# Side-chain swaps in a minibinder for a ribonuclease inhibitor-like protein

The target, a ribonuclease inhibitor-like protein from Cyprininae (possibly a single domain): MNHAQTPRDQDFSPGCRLYNCGVTDEGCSALTSALRSNPSHLRELSLSENKLRDSVKMLFDVLQNPQCKLEKLWLRDCGVTDEACAALTSALRSNPSHLRELNLSLNKLRDSMKLLSDVLQDPQCKLEKLWTLSV

The starting minibinder, 75 residues long: MEVILYLKIEIKDKNTGEIEMPIEAIFEFPPSMSEEEKEKEAKKFVRELLKSLKKSNVDVEIEIRKGKSPFEEEE

Co-folded model of the target and the binder:
């Protein structure tokens, strides 16, 4: 007698689960809304291992706010796409002076390495640690 | 020296009880801010988060601690 096959396969409708990220969409929207009014006290944020995909772009609106002084952002294994990464690099250029650590490991980033390299070469960028280990 | 608040937030599916969205956040406040003001800011953030999730089928657990950043791994 095994445990359940995988935790995500028990009694679920697999097709709906595979493409339905409703809780994480609502969670990401709620987090963004809560931060939008006053992001200036946030310093470190980890959303690692959340199936965010395109919903992560809502967070990047907060990063563009000049009052946002976020120093560490961990998005490891979050389904960040090349499109979302392009939005991230644009947001970092809007507010480049505070972020010191960015973890994008275990995302399928095939075309984004040049954009990330350009951000690292920006003289105003103070990024000290960047993780991009892909799968 | 600034005061650090660590927030661990778990948004759970109400039907299954499984953690669907773990969130970890660190906030810093100026040391000149009173304990009452810091509490007010933390409660404001929590209130806005819960308000945005009110219509969702989720349970939310929130732990708030003062002190060391959990992002700094093993001691």
């Amino acid at each position: 007698m095994n445990h359940a096959q995988t935790p995500r396969d028990q009694d679920f409708s697999p097709g709906c689960r595979l493409y339905n990220c409703g809780v994480t969409d609502e969670g990401c929207s709620a987090l963004t809304s809560a931060l939008r009014s006053n992001p200036s006290h946030l310093r470190e944020l980890s959303l690692s291992e959340n199936k965010l995909r395109d919903s992560v772009k809502m967070l990047f609106d907060v990063l563009q706010n000049p009052q946002c002084k976020l120093e560490k952002l961990w998005l490891r294994d979050c389904g960040v796409t090349d499109e979302a990464c392009a939005a991230l690099t644009s947001a970092l250029r809007s507010n480049p002076s505070h972020l010191r650590e960015l973890n994008l490991s275990l995302n399928k980033l095939r075309d984004s390495m040049k954009l990330l390299s350009d951000v690292l070469q920006d003289p105003q960028c103070k990024l000290e640690k960047l993780w991009t280990l892909s799968v | 020296m600034e005061v650090i608040l660590y927030l661990k937030i778990e948004i759970k599916d109400k039907n299954t009880g499984e953690i669907e969205m773990p969130i970890e956040a660190i906030f810093e406040f100026p040391p000149s801010m009173s304990e009452e003001e810091k509490e007010k800011e933390a409660k404001k953030f929590v209130r806005e988060l819960l308000k945005s999730l009110k219509k969702s089928n989720v349970d939310v657990e929130i732990e708030i601690r003062k002190g060391k950043s959990p992002f700094e791994e093993e001691e």

The site combines a target helix, carrying Gly27, Ala30, Leu31 and Ala34, with a loop and strand edge running from His41 to Ser46. The binder's second strand pairs with that edge through backbone hydrogen bonds, while its helix rests against the target helix.

All structures and outcomes here are computed predictions, untested by experiment. Each step applies swaps to the template, the best design so far, and is compared with it. Swaps always name binder positions.

## Step 1

What do F27Y/S56E, in the pairing strand and a loop, do?

Result: Predicted affinity decreases. Binder Tyr27 keeps phenylalanine's contacts with target His41 and Leu42 but loses Leu35, and binder Glu56 lacks serine's hydrogen bond to target Glu26. The added hydroxyl may suit the leucines poorly, though either swap could be responsible.

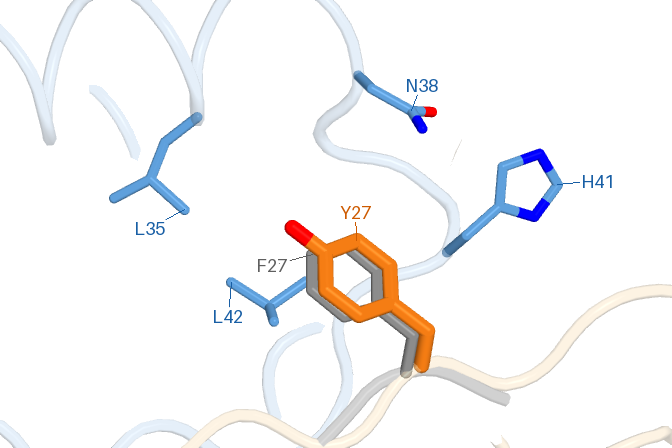
F27Y beside target Leu35, His41 and Leu42, with the old side chain gray, the new one orange and target residues blue. Here and below, any dashes link polar atoms that lie close in one sampled model; the text goes by what most predictions agree on, which may be fewer bonds.

## Step 2

How does the pairing strand take E20N/F27W?

Result: The modelled interaction gets weaker. Binder Asn20 still touches target Val23, while binder Trp27, like tyrosine, misses target Leu35. A plain nonpolar ring may fit this spot best.

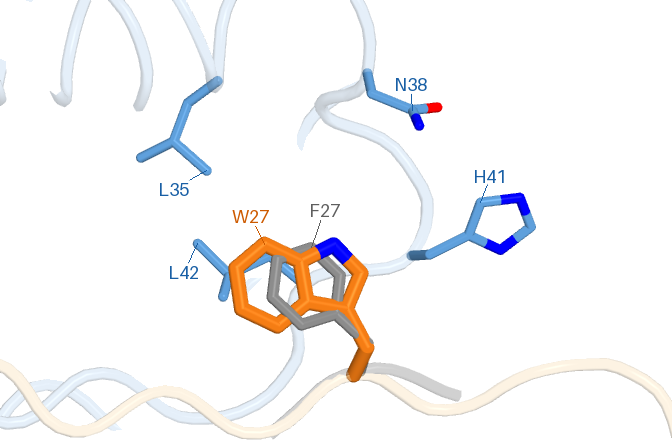
F27W with target Leu35, His41 and Leu42.

## Step 3

What follows from P22M/E24N/I26R, all on that strand?

Result: Predicted affinity increases, and this becomes the template. All three positions keep their backbone hydrogen bonds. Where isoleucine simply lay against target Glu44, binder Arg26 adds a salt bridge, a plausible but unisolated source of the gain. Binder Met21 also reaches target Leu52, while binder Phe71 loses its contacts.

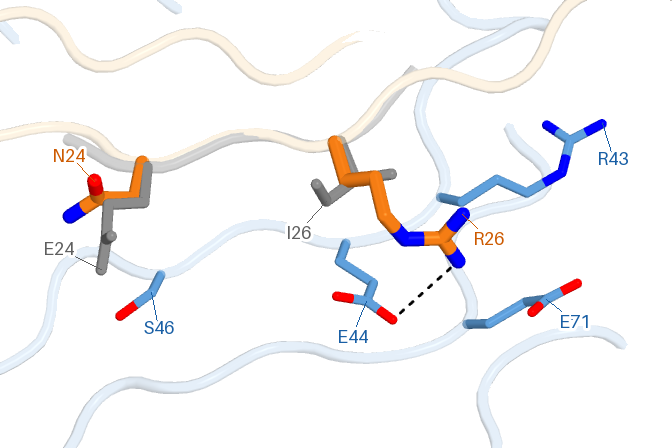
I26R and E24N with target Arg43, Glu44 and Ser46.

## Step 4

What about I23P/L49M/L53T, spanning strand, helix and loop?

Result: This is expected to be a much weaker binder. The old side chains covered target Glu26, Ala30, Leu31 and Leu47; the new design cannot be placed reliably. Proline lacks a backbone NH and may distort the strand, though the other swaps could contribute.

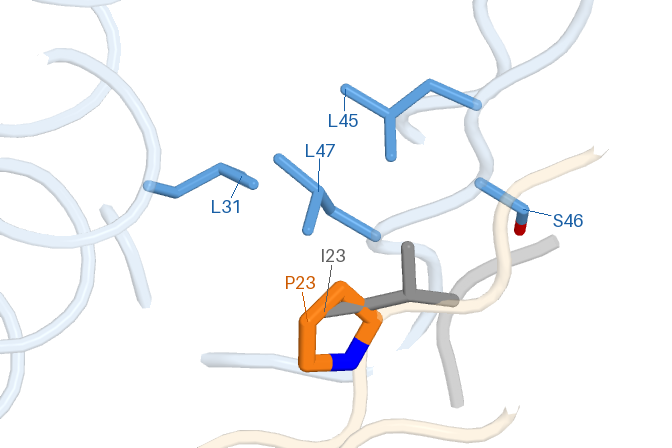
I23P with target Leu31, Leu45 and Leu47.

## Step 5

How does the binder helix respond to E48D/L49F/S52N?

Result: Predicted affinity is about the same, so the template stays. Binder Phe49 adds target Leu31, and binder Asn52 adds target Ser33. Losses may offset this: binder Phe45 leaves target Leu31, and binder Ser56 no longer bonds to target Glu26.

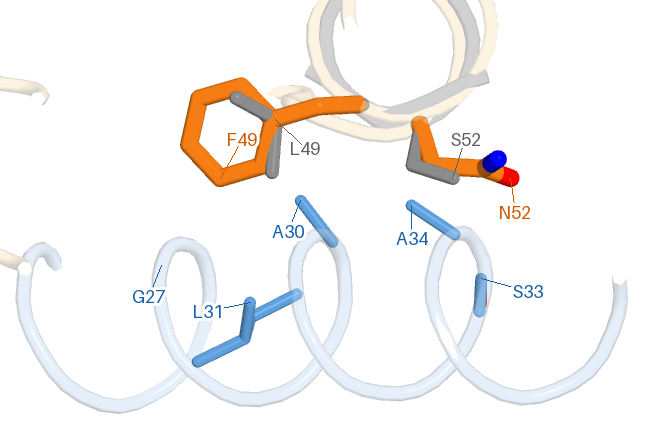
L49F and S52N with target Ala30, Leu31 and Ser33.

## Step 6

What happens when F29S/E48A shrinks a strand residue and a helix residue?

Result: The predicted effect is strongly negative. Binder Ala48 still meets target Ala34, but binder Ser29 only grazes target His41, against which phenylalanine rested. Losing that aromatic cover seems the likelier cause.

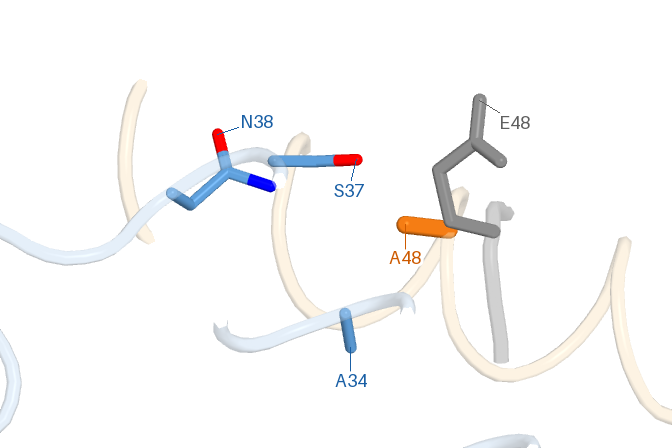
E48A with target Ala34, Ser37 and Asn38.

## Step 7

How do M21W/M22S/P30T, around both ends of the pairing strand, fare?

Result: The modelled interaction gets much weaker. Binder Trp21 keeps methionine's partners and adds target Thr24, Leu31 and Leu47, while binder Ser22 retains the backbone bond to target Asn50. However, binder Ile23 loses target Leu31. The bulky ring may displace its neighbours, so more contact need not mean a better fit.

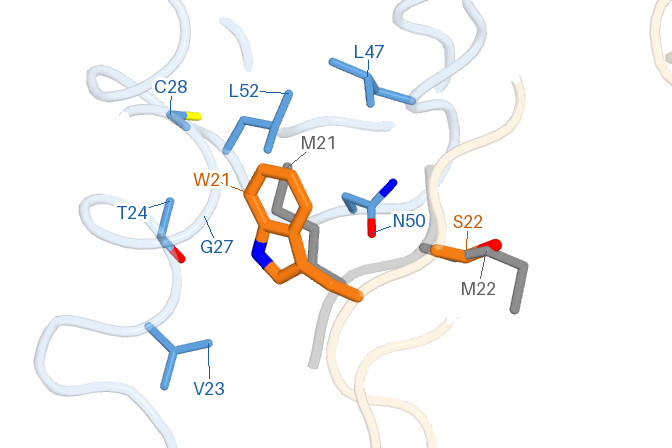
M21W and M22S with target Thr24, Gly27, Cys28 and Asn50.

## Step 8

Do the conservative strand swaps I11V/R26K/E28D matter?

Result: They are expected to hurt badly. Binder Val11 remains peripheral, and binder Lys26 keeps the salt bridge to target Glu44. The shorter binder Asp28 loses its bridge to target Arg43, and binder Met21 leaves target Leu52. These changes do not clearly explain so large a drop.

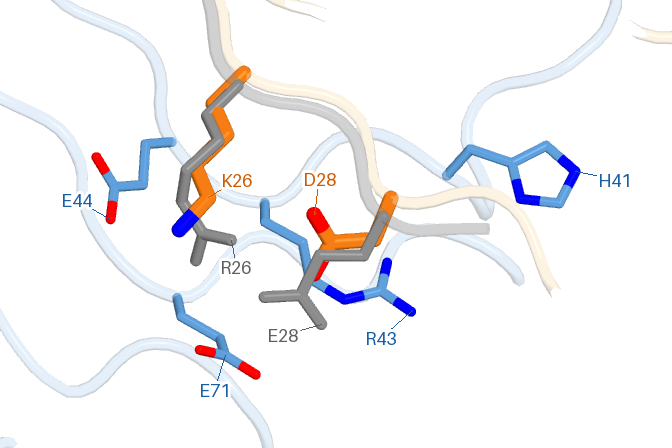
R26K and E28D with target His41, Arg43 and Glu44.

## Step 9

What does E28K/E48T, reversing a strand charge and removing a helix charge, do?

Result: The modelled interaction gets stronger, and both swaps join the template. Binder position 28 trades its salt bridge with target Arg43 for one with target Glu44, while staying paired with the target backbone at His41. Binder Thr48 still touches target Ala34. Positive charge near target Glu44 may be the benefit, although threonine could share the credit.

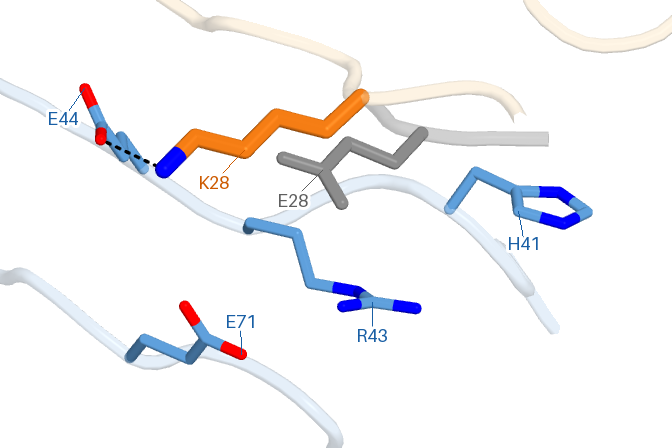
E28K with target His41, Arg43 and Glu44.

## Step 10

What comes of I23M/R26K/F29L along the pairing strand?

Result: Predicted affinity decreases sharply. Each swapped residue keeps its partners, but binder Lys28 loses target Glu44, and binder Glu41 loses a hydrogen bond to the backbone of target Ser40. Side-chain shape here may help position other residues.

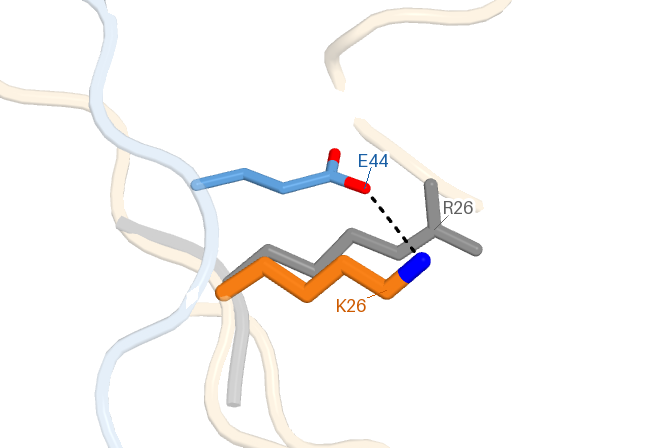
R26K with target Glu44.

## Step 11

How does I11W/M21L, on the first and second strands, turn out?

Result: A far weaker binder is expected. Binder Trp11 now presses on target Gly27, while binder Leu21 gives up target Cys28 and Leu52 for Asn50. Binder Met33 also leaves target His41. Flexible, unbranched methionine may fit at position 21 better than leucine or tryptophan, though neither is tested alone.

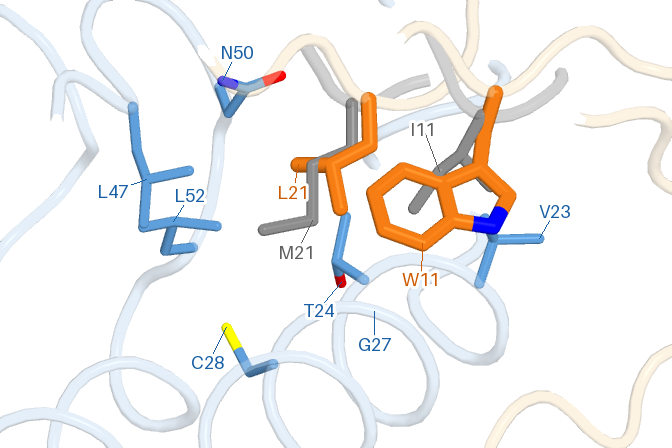
M21L and I11W with target Gly27, Cys28, Asn50 and Leu52.

## Step 12

What is the effect of K38R/L49F/E75P, in the helix and tail?

Result: The predicted effect is positive, making this the template. Binder Phe49 spans target Ala30 and Leu31, where leucine reached only the alanine. Binder Lys55 gains target Val23 and Glu26, plus a hydrogen bond to the backbone of target Cys21. Binder Arg38 and Pro75 make no lasting contact. The ring's wider nonpolar cover may help, but step 5 suggests that any benefit depends on context.

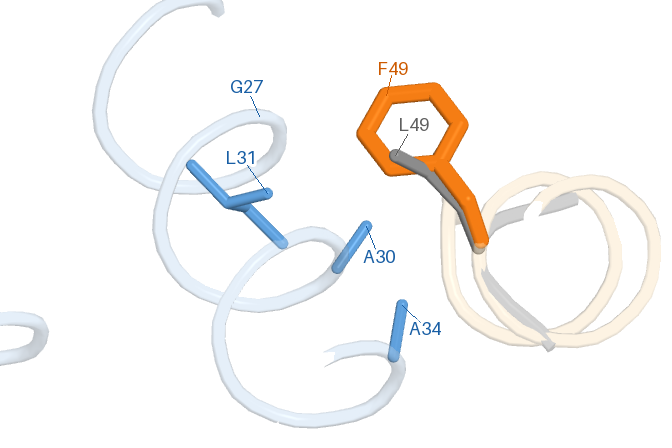
L49F with target Gly27, Ala30, Leu31 and Ala34.

## Step 13

Does N24E/E73I, in the strand and tail, shift the prediction?

Result: The modelled interaction is essentially unchanged, and the template stands. Binder position 24 bonds to target Ser46 through its backbone, which either residue can do. Binder Ile73 merely brushes target Trp74.

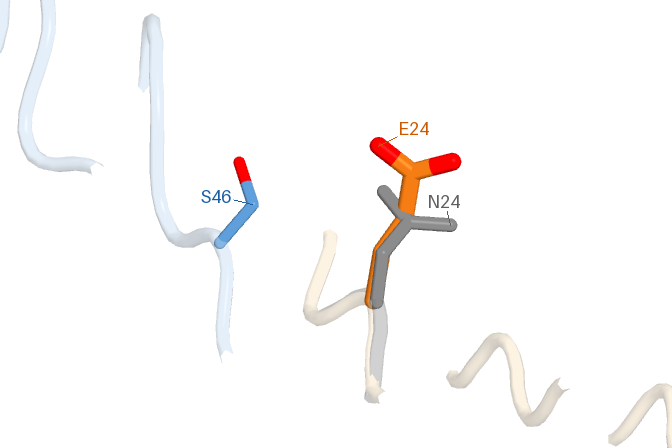
N24E with target Ser46.

## Step 14

What if a helix swap is added, giving N24E/E41N/E73I?

Result: Predicted affinity holds about level, and nothing is carried forward. Binder Glu41 touched target Pro39 and hydrogen-bonded to target Ser40 and His41; the shorter asparagine hardly reaches that loop. Either those bonds are dispensable, or a new salt bridge from binder Glu2 to target Arg43 compensates.

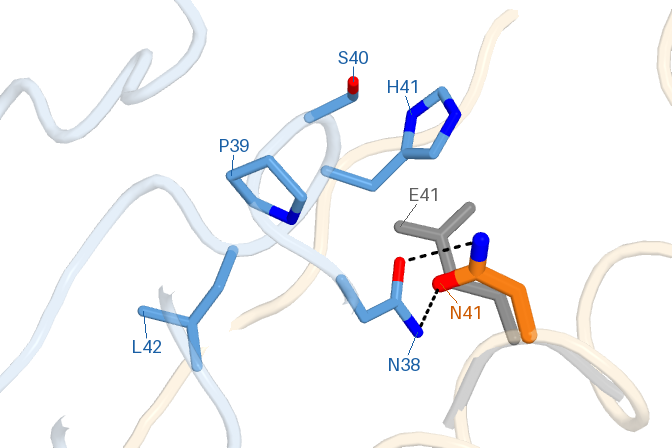
E41N with target Pro39, Ser40 and His41.

## Step 15

How do the nonpolar helix and tail swaps S52A/E73I fare?

Result: The predicted effect is neutral, leaving the template in place. Binder Ala52 meets target Ala30 as serine did, so the hydroxyl seems unnecessary. Binder Ile73 settles against target Trp74 without evident benefit.

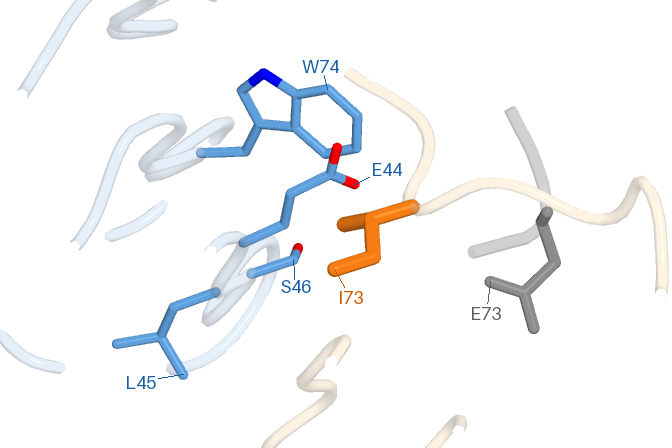
E73I with target Glu44, Ser46 and Trp74, the old binder overlaid on the new pose.

## Step 16

What do T16F/F29S/M33L, in the pairing strand and its flanking loops, do?

Result: The modelled interaction gets far weaker. None of the new side chains holds a target contact, so target His41 loses both binder Phe29 and Met33. The binder shifts, pulling its Glu20 and Met21 off target Val23, Gly27 and Cys28. As in step 6, uncovering the histidine is a plausible cause.

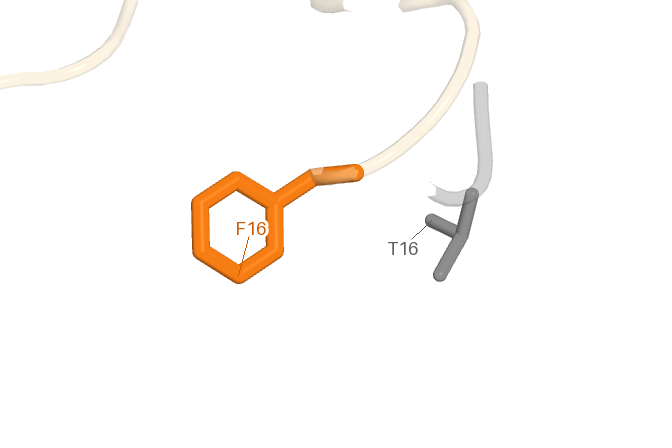
T16F, the old binder overlaid on the new pose, with no target residue near enough to draw.

## Step 17

What changes with E20V/M22V/E74N, in the strand and tail?

Result: Predicted affinity barely moves, and the template is kept. Binder Val20 still touches target Val23, and binder Val22 keeps the backbone bond to target Asn50. Both positions appear tolerant of different side chains.

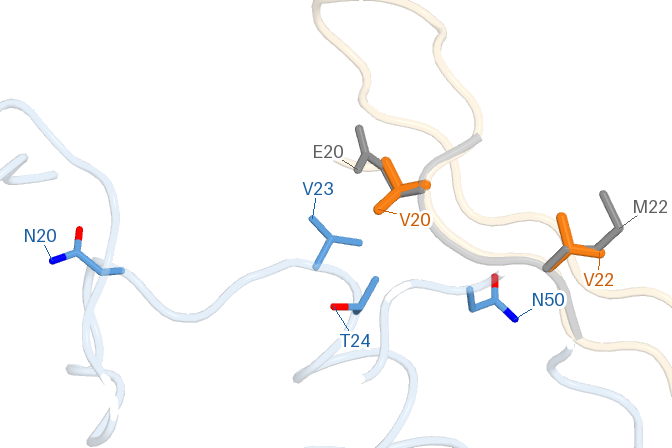
E20V and M22V with target Val23 and Asn50.

## Step 18

How does F27H/E41S/S52M, across strand and helix, perform?

Result: The swaps are expected to hurt. Binder His27 keeps target His41 and Leu42, and binder Met52 adds target Ser33. Binder Ser41 bonds to target Asn38 instead of Ser40 and His41, while binder Phe45 loses target Pro39. Since step 14 tolerates similar losses, the more polar ring at position 27 is a reasonable suspect.

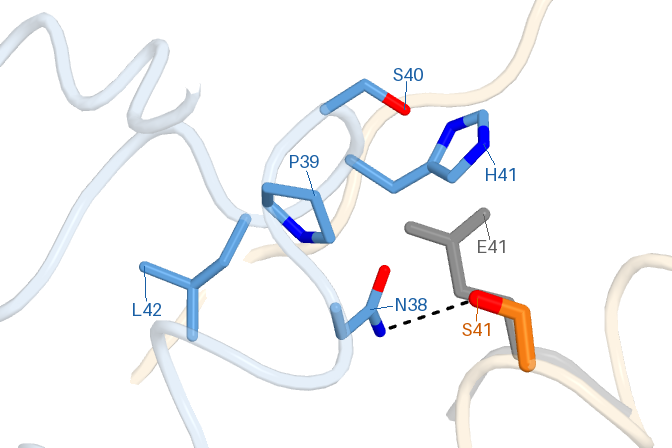
E41S with target Asn38, Ser40 and His41.

## What the predictions favor

The best design comes from step 12. It carries P22M/E24N/I26R/E28K/K38R/E48T/L49F/E75P and is expected to be a much stronger binder than the start, with a confidently predicted interface.

Final sequence: MEVILYLKIEIKDKNTGEIEMMINARFKFPPSMSEEEREKEAKKFVRTFLKSLKKSNVDVEIEIRKGKSPFEEEP

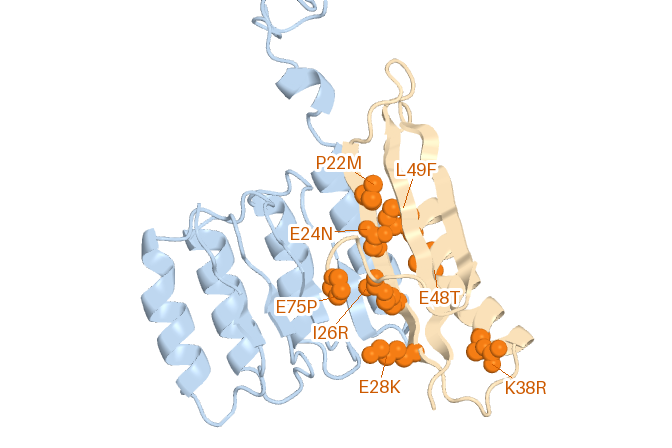
The final complex, target pale blue and binder pale orange, with side chains that differ from the start as orange spheres.

The predictions favor a binder strand paired with the target's edge, with binder Arg26 and Lys28 offering positive charge to target Glu44. Nonpolar binder residues Met21, Ile23, Phe45 and Phe49 cover the target helix, while binder Phe27 and Phe29 supply aromatic rings around target His41. Binder positions 20, 22, 24 and 52 and the tail appear more forgiving.

Because swaps come in groups, preferences at single positions remain inferences. The predictions argue against proline at binder position 23, tryptophan or leucine at 21, rings bearing polar groups at 27, and smaller side chains at 29. They also favor keeping arginine at 26, even though lysine can form the same salt bridge.